Changing a minibinder against a Rosistilla carrier domain

A serine at the start of a helix was the landmark of this site on the target, a carrier domain-containing protein from Rosistilla. Hydrophobic side chains and a few acidic ones lay nearby.

Target sequence: MTSKTRPEILSELQEILSDFQGQTYDAPIDEQTMFFQDLGFASIDAVVLGETLEEHFQTKLDFNPFLSELAAKQVKDLQVGELVDFLHRSL

The 94-residue starting minibinder: SEERRRYEERVKLFAFRVLIELAREYGSGRAGKRRFERALREDPEEAERIMERVDDANLAYYRAVGSGEDAEEAERAAEEAAEAFRELLERYPN

The predicted pose of the binder on its target:
């Protein structure tokens, strides 16, 4: 197998988020968790997360198709599962 | 704080592309975030307006790209907003 599975990506993302910028969360992080609404992200935190993901996975990530997808749906927030799907397609 | 909470209520998802490019210019996303947080403390109204302008321009850009329509005008607006954001951050080093 040459690529990561969705469960592996989710597990790694949960680990990254559990210690993101020194924050801790009372509730478990799952695929339905919302970055802005549930985790309290601001847009600039998403930039830091994107950089952290590139460092963790040792690759550059093209977020443009992902952002276009979200814009077409007029989404105001992002679910953890949606980011997992993007990472799964990109890794 | 109250300023961060009000900022978060107005912040949209779509600043991401521009902020990644600017974070690379400043050496890391964390460095870019620190400069913007300084700008929010020093001139919260201007910092919020510029971020909203960046959000709105990039939302229009990604919608045009995603629909397959001509994105040229939206791309130009996003580039102008990014320049305004860069100028803001340069006023607040460290």
């Amino acid at each position: 197998m040459t690529s990561k599975t969705r469960p592996e990506i989710l597990s790694e993302l949960q680990e990254i988020l559990s210690d993101f910028q020194g924050q801790t969360y009372d509730a478990p992080i799952d695929e339905q968790t919302m970055f802005f609404q549930d985790l309290g992200f601001a847009s600039i935190d998403a930039v830091v997360l994107g950089e952290t993901l590139e460092e963790h996975f040792q690759t550059k990530l093209d977020f443009n198709p992902f952002l276009s997808e979200l814009a077409a749906k007029q989404v105001k927030d992002l679910q953890v599962g949606e980011l997992v799907d993007f990472l799964h397609r990109s890794l | 704080s109250e300023e961060r909470r009000r900022y978060e209520e107005r912040v949209k998802l779509f600043a991401f592309r521009v902020l990644i490019e600017l974070a690379r210019e400043y050496g890391s996303g964390r460095a870019g975030k620190r400069r913007f947080e300084r700008a929010l403390r020093e001139d919260p109204e201007e910092a919020e307006r510029i971020m909203e302008r960046v959000d709105d321009a990039n939302l229009a850009y990604y919608r045009a790209v995603g629909s397959g329509e001509d994105a040229e005008e939206a791309e130009r607006a996003a580039e102008e907003a990014a320049e305004a954001f860069r100028e803001l951050l340069e006023r607040y080093p460290n």

That serine was S43. All structures and binding effects here were computed, not measured in a laboratory. Every change was made in the binder, and each variant was compared with the parent sequence, meaning the best design up to that point.

1. K to G at position 12 with Y to Q at position 62 appeared in the model to impair binding. Loop residue K12 had hydrogen-bonded through its backbone to target S43, while Y62 on helix 4 had hydrogen-bonded to target N64 and rested against L67 and S68. The variant could not be placed reliably, perhaps because glycine loosens loops and glutamine lacks a ring's flat surface.

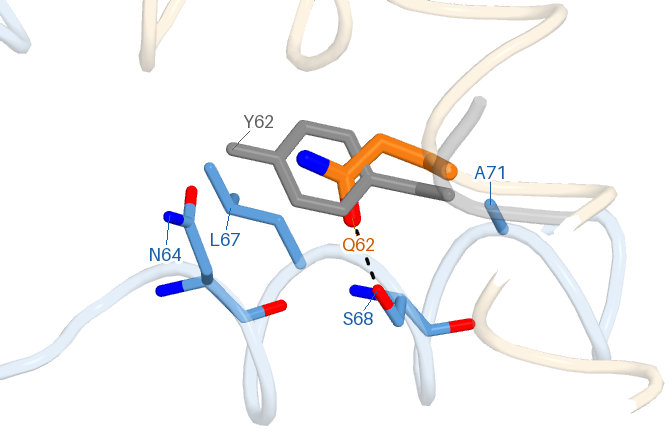
Y to Q at position 62 (old side chain gray, new one orange), with target N64, L67, S68 and A71 in blue. Here and below, any dashes link polar atoms that lie close in one sampled model; the text follows the consensus of the predictions, so the two can differ.

2. The variant with V to I at position 11 and R to G at position 30 lost predicted affinity. V11 in the loop had only grazed target S43, and R30 on helix 3 had leaned on target V48. No dependable complex emerged. Glycine removes that side-chain contact and tends to destabilize helices, which may have contributed.

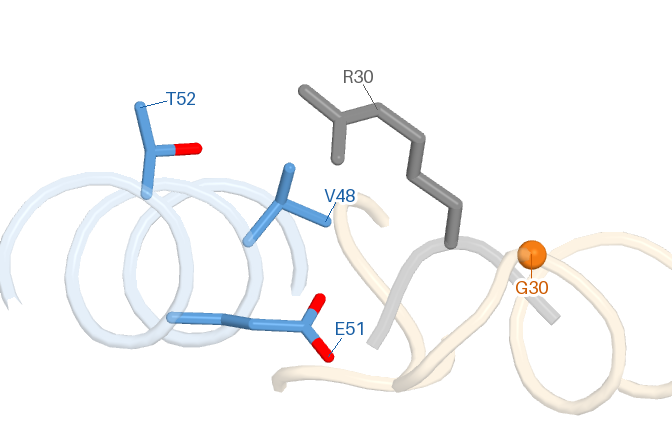
R to G at position 30, overlaid on the parent pose, near target V48, E51 and T52.

3. Put simply, R to W at position 4, R to M at 30, K to W at 33 and Y to Q at 62 made the binder stick less tightly in the prediction, with no trustworthy pose. R4 had lacked a steady contact, but K33 on helix 3 had formed a salt bridge with target D45 and a hydrogen bond with Q21. Tryptophan cannot supply that charge, though any of the changes could have mattered.

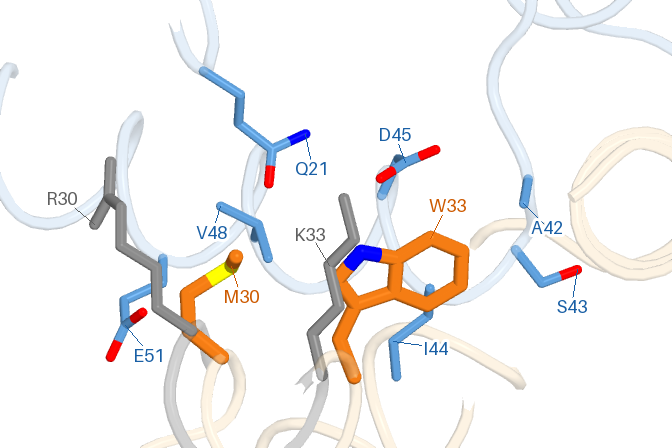
R to M at position 30 and K to W at 33, overlaid on the parent pose, near target Q21, I44, D45 and V48.

4. With R to D at position 63 and V to T at position 65, both on helix 4, computed affinity probably sank below the parent's. R63 had hydrogen-bonded to the backbone of target A71, whereas V65 had no lasting contact. Aspartate is short and cannot donate that bond, but the pose was too uncertain to confirm a cause.

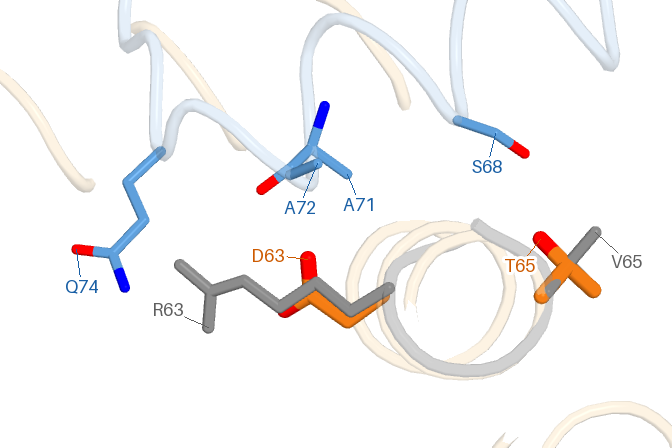
R to D at position 63 and V to T at 65, overlaid on the parent pose, near target S68, A71 and Q74.

5. Relative to the parent sequence, R to F at position 30 with Y to Q at position 62 made a poorer predicted binder, again without a settled pose. Phenylalanine could in principle cover target V48 as R30 had. Losing the binder's Y62 ring was a recurring suspect, although it was never tested alone.

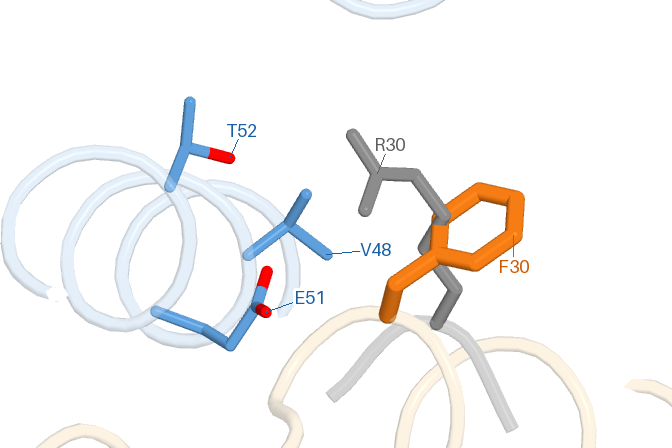
R to F at position 30 beside target V48, E51 and T52.

6. F to Y at position 16 with L to F at position 19 appeared to enhance modeled binding. Both sat on helix 2. Y16 kept the old ring's contacts with target A46, V47, F63 and L67, while F19 stayed on S43 and I44 but left V47. Aromatic rings plausibly suited this largely nonpolar face, though no new contact explained the gain. This variant became the parent sequence.

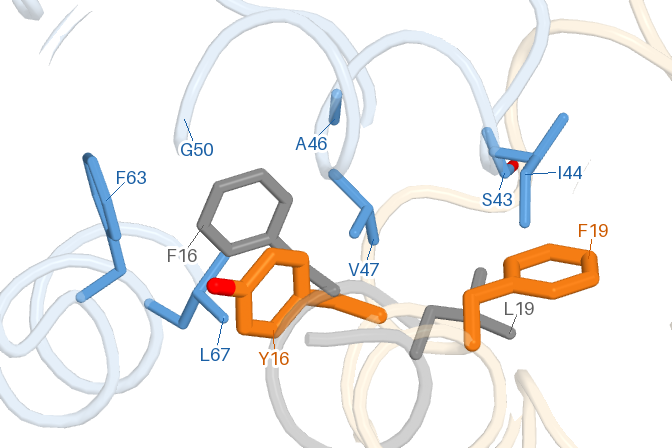
F to Y at position 16 and L to F at 19, with target S43, I44, A46, V47, F63 and L67.

7. The variant with R to E at position 30 and L to Y at position 59 lost a great deal of predicted affinity. R30 had touched target V48, and L59 on helix 4 had touched A71. One change reversed a charge and the other added bulk, but with no reliable pose the contacts offered no explanation.

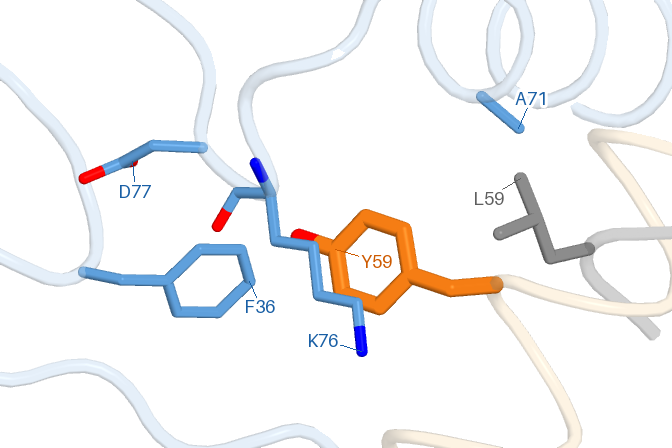
L to Y at position 59 near target A71, K76 and D77.

8. F to Y at position 14, R to E at 30, Y to F at 62 and R to A at 63 made the modeled binder stick much less tightly. The loop's F14 had lain against target L67, L70 and A71. The helix 4 changes removed the groups that had hydrogen-bonded to target N64 and A71, a possible cause, but the new arrangement was unresolved.

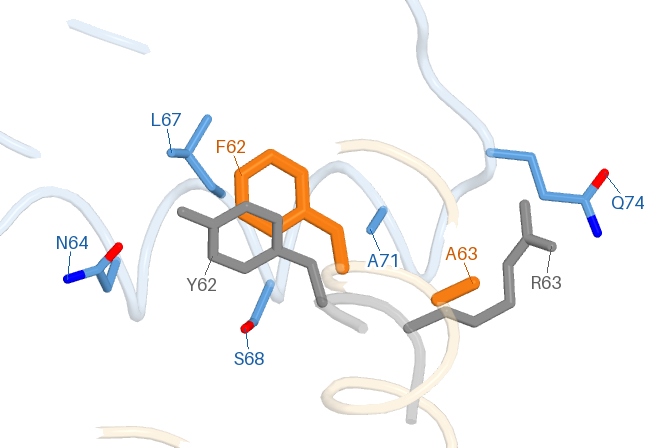
Y to F at position 62 and R to A at 63, overlaid on the parent pose, near target N64, L67, S68 and A71.

9. With F to L at position 14 and K to N at position 33, predicted affinity probably fell far below the parent's. No convincing complex formed. Leucine offers less surface to the patch around target L67, and asparagine is too short and neutral to replace lysine's salt bridge with target D45.

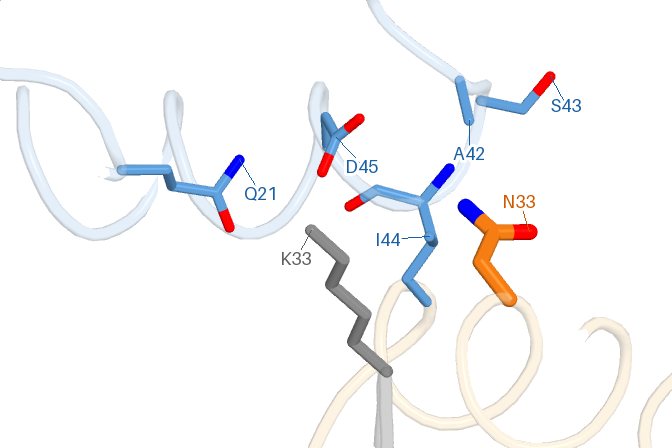
K to N at position 33, overlaid on the parent pose, near target Q21, I44 and D45.

10. F to L at position 19 with L to Y at position 22 made a much poorer predicted binder, with no firm placement. The first change removed the ring lying on target S43 and I44. Leucine had been workable there in the starting design, so the bulkier residue at 22, a helix 2 position with no steady target contact, may also have hurt.

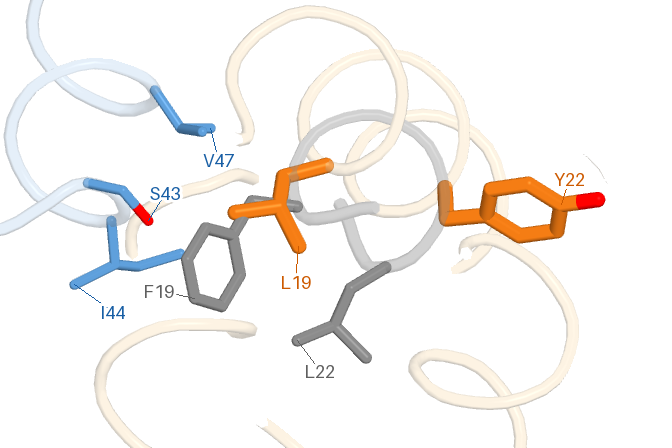
F to L at position 19 and L to Y at 22, near target S43, I44 and V47.

11. F to L at position 14, Y to F at 16, I to L at 20 and L to F at 22 appeared to impair modeled binding severely. I20 had only brushed target V47, but F14 and Y16 had covered the hydrophobic surface around target L67. Staying nonpolar was evidently not enough, and the uncertain pose left the responsible change unknown.

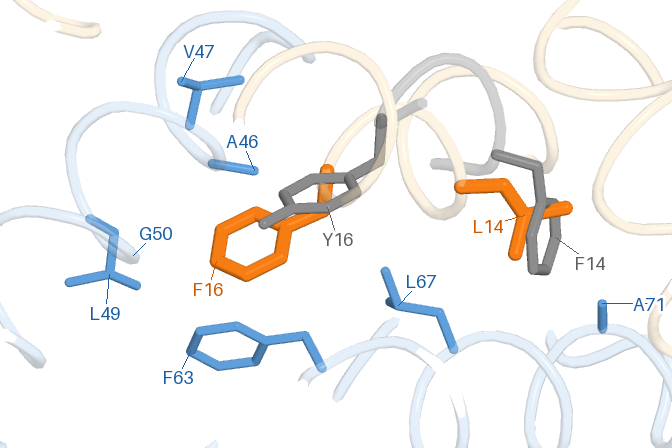
Y to F at position 16 and F to L at 14, near target A46, V47, F63, L67 and A71.

12. The variant with Y to A at position 7, V to D at 11, F to I at 19 and L to A at 22 lost predicted affinity and had no clear pose. In the parent, Y7 on helix 1 had met target Q37, V11 had met target F36 and K76, and F19 had covered I44. Smaller or charged replacements probably gave up useful packing.

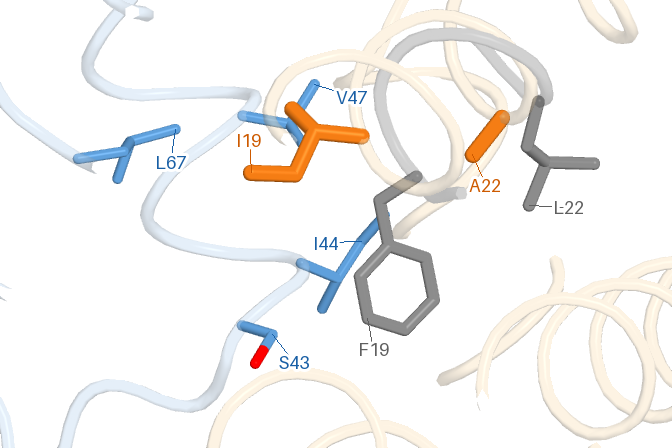
F to I at position 19 and L to A at 22, near target S43, I44 and V47.

13. S to Q at position 28 with R to Y at position 63 made the binder stick far less tightly in the model. Loop residue S28 had hardly reached target E51, while R63 had bonded to the backbone of target A71. A stiff ring may fit there less well than a flexible arginine, though no credible pose was available to check.

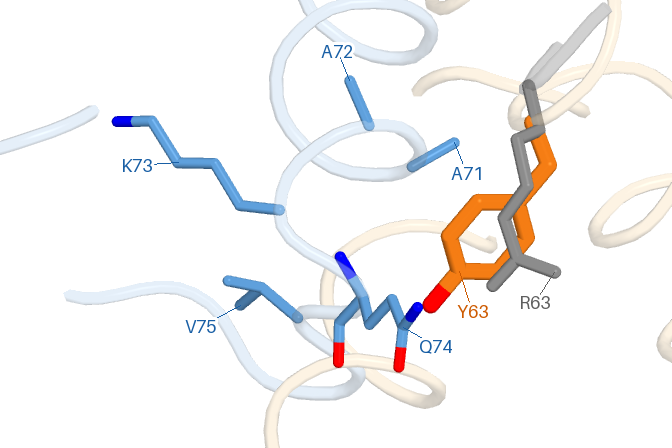
R to Y at position 63, overlaid on the parent pose, near target A71, A72 and Q74.

14. With V to P at position 11 and L to Y at position 59, predicted affinity probably rose far above the parent's. P11 kept target K76 but left target F36, which the binder's K12 now touched. Y59 reached K76 as well as A71. Proline may have stiffened the loop while tyrosine widened the contact, even though the hydrogen bonds from binder K12 to S43 and binder R63 to A71 disappeared. Y59 had also been in variant 7, so its effect apparently depended on its company. Both changes were carried forward.

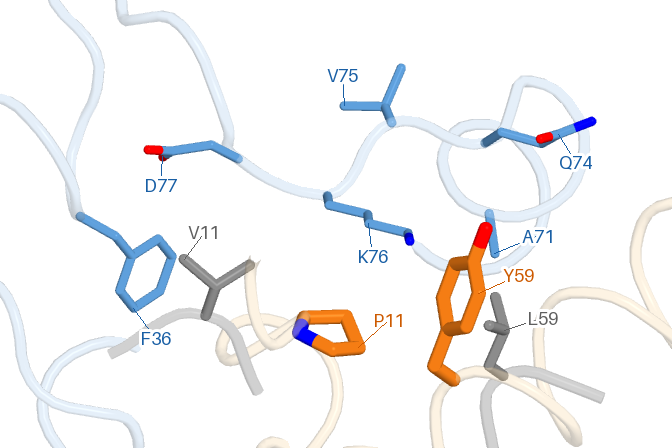
L to Y at position 59 and V to P at 11, with target F36, A71 and K76.

15. F to M at position 14 with K to I at position 33 made a far poorer predicted binder that could not be docked with confidence. Methionine removed the ring against target L67 and A71. Isoleucine might suit target I44 and V48, but cannot make lysine's polar bonds to Q21 and D45.

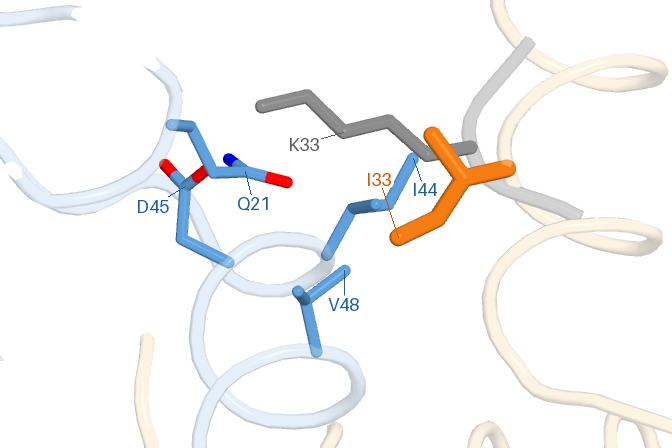
K to I at position 33 beside target Q21, I44, D45 and V48.

16. L to W at position 13, F to Y at 14, R to E at 30 and G to V at 32 appeared to enhance modeled binding. In the loop, W13 kept target F36, L67 and L78 and added A46 and L49. Y14 added packing against target L70 and V75, plus hydrogen bonds to the backbones of A71 and V75, as a hydroxyl allows. E30 still touched target V48, so arginine was not required there, and V32 just skimmed I44. The binder's R5 and R6 also gained contacts with target Q37 and M34. No single change could be credited, and all four entered the parent sequence.

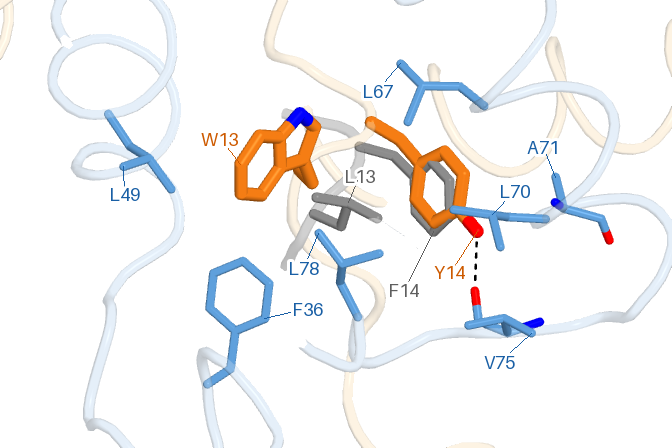
L to W at position 13 and F to Y at 14, with target F36, L49, L67, A71, V75 and L78.

17. The variant with Y to F at position 16 and F to I at position 36 lost much of its predicted affinity. F16 traded target G50 for L67, and the binder's I36 on helix 3 still touched target I44. Farther away, the binder's R5 and R6 lost their hold on Q37 and M34. The local contacts changed too little to explain so large a drop.

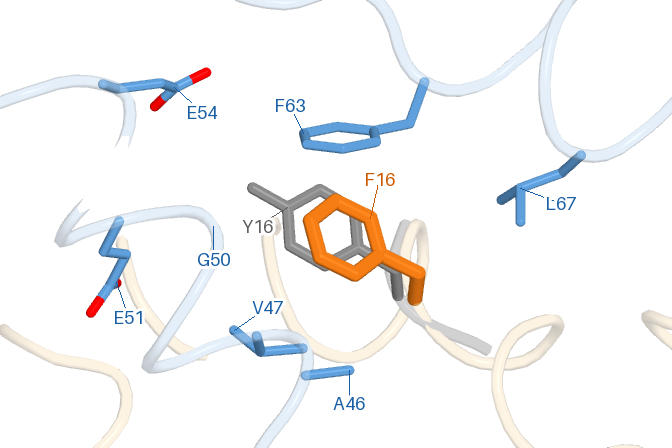
Y to F at position 16, with target A46, V47, G50, F63 and L67.

18. E to D at position 9 with W to I at position 13 left the modeled binder sticking about as before. D9 in the loop no longer reached target Q37, and I13 kept only target F36. The pose shifted, and the binder's E8 gained hydrogen bonds to target S43, which perhaps compensated. The parent sequence stayed in place.

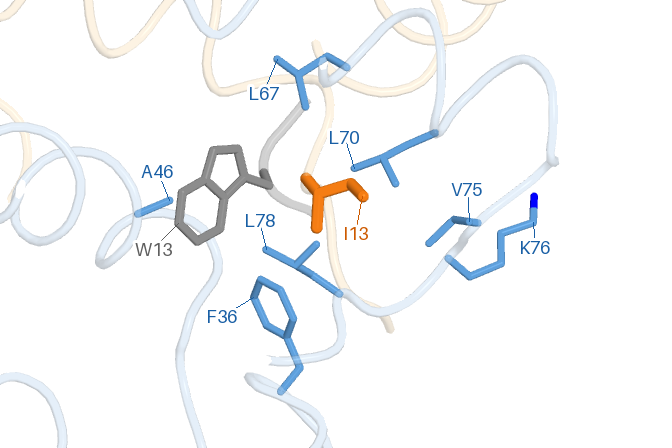
W to I at position 13, with target F36, A46, L67 and L78.

The best design overall was variant 16, which also carried the changes from variants 6 and 14. It was predicted to bind far better than the starting design, with a confidently modeled interface.

Final sequence: SEERRRYEERPKWYAYRVFIELAREYGSGEAVKRRFERALREDPEEAERIMERVDDANYAYYRAVGSGEDAEEAERAAEEAAEAFRELLERYPN

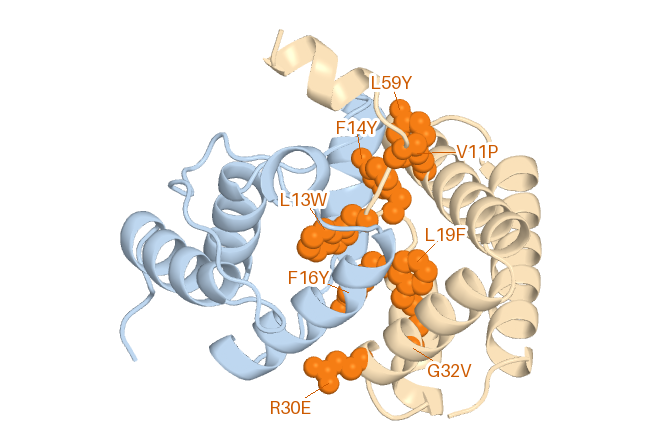
The final complex, with the target pale blue, the binder pale orange and side chains that differ from the start as orange spheres.

For this target, the predictions favored aromatic coverage of the hydrophobic face: binder Y14 by target L67, A71 and V75, Y16 over A46, V47 and F63, and F19 on S43 and I44. Binder W13 filled the space by target F36, L49 and L78, although isoleucine did about as well in a shifted pose. Binder P11 and Y59 were favored as a pair around target K76.

At the edges, the predictions favored polar partners: the positive K33 for target D45 and Q21, Y62 for target N64, and the binder's R5 and R6 near target Q37 and E82. Every variant that replaced binder K33, Y62 or R63, took the ring away from 14 or 19, or returned 16 to phenylalanine had weaker predicted binding. Those were the changes to avoid, with the caveat that each was tried only alongside others.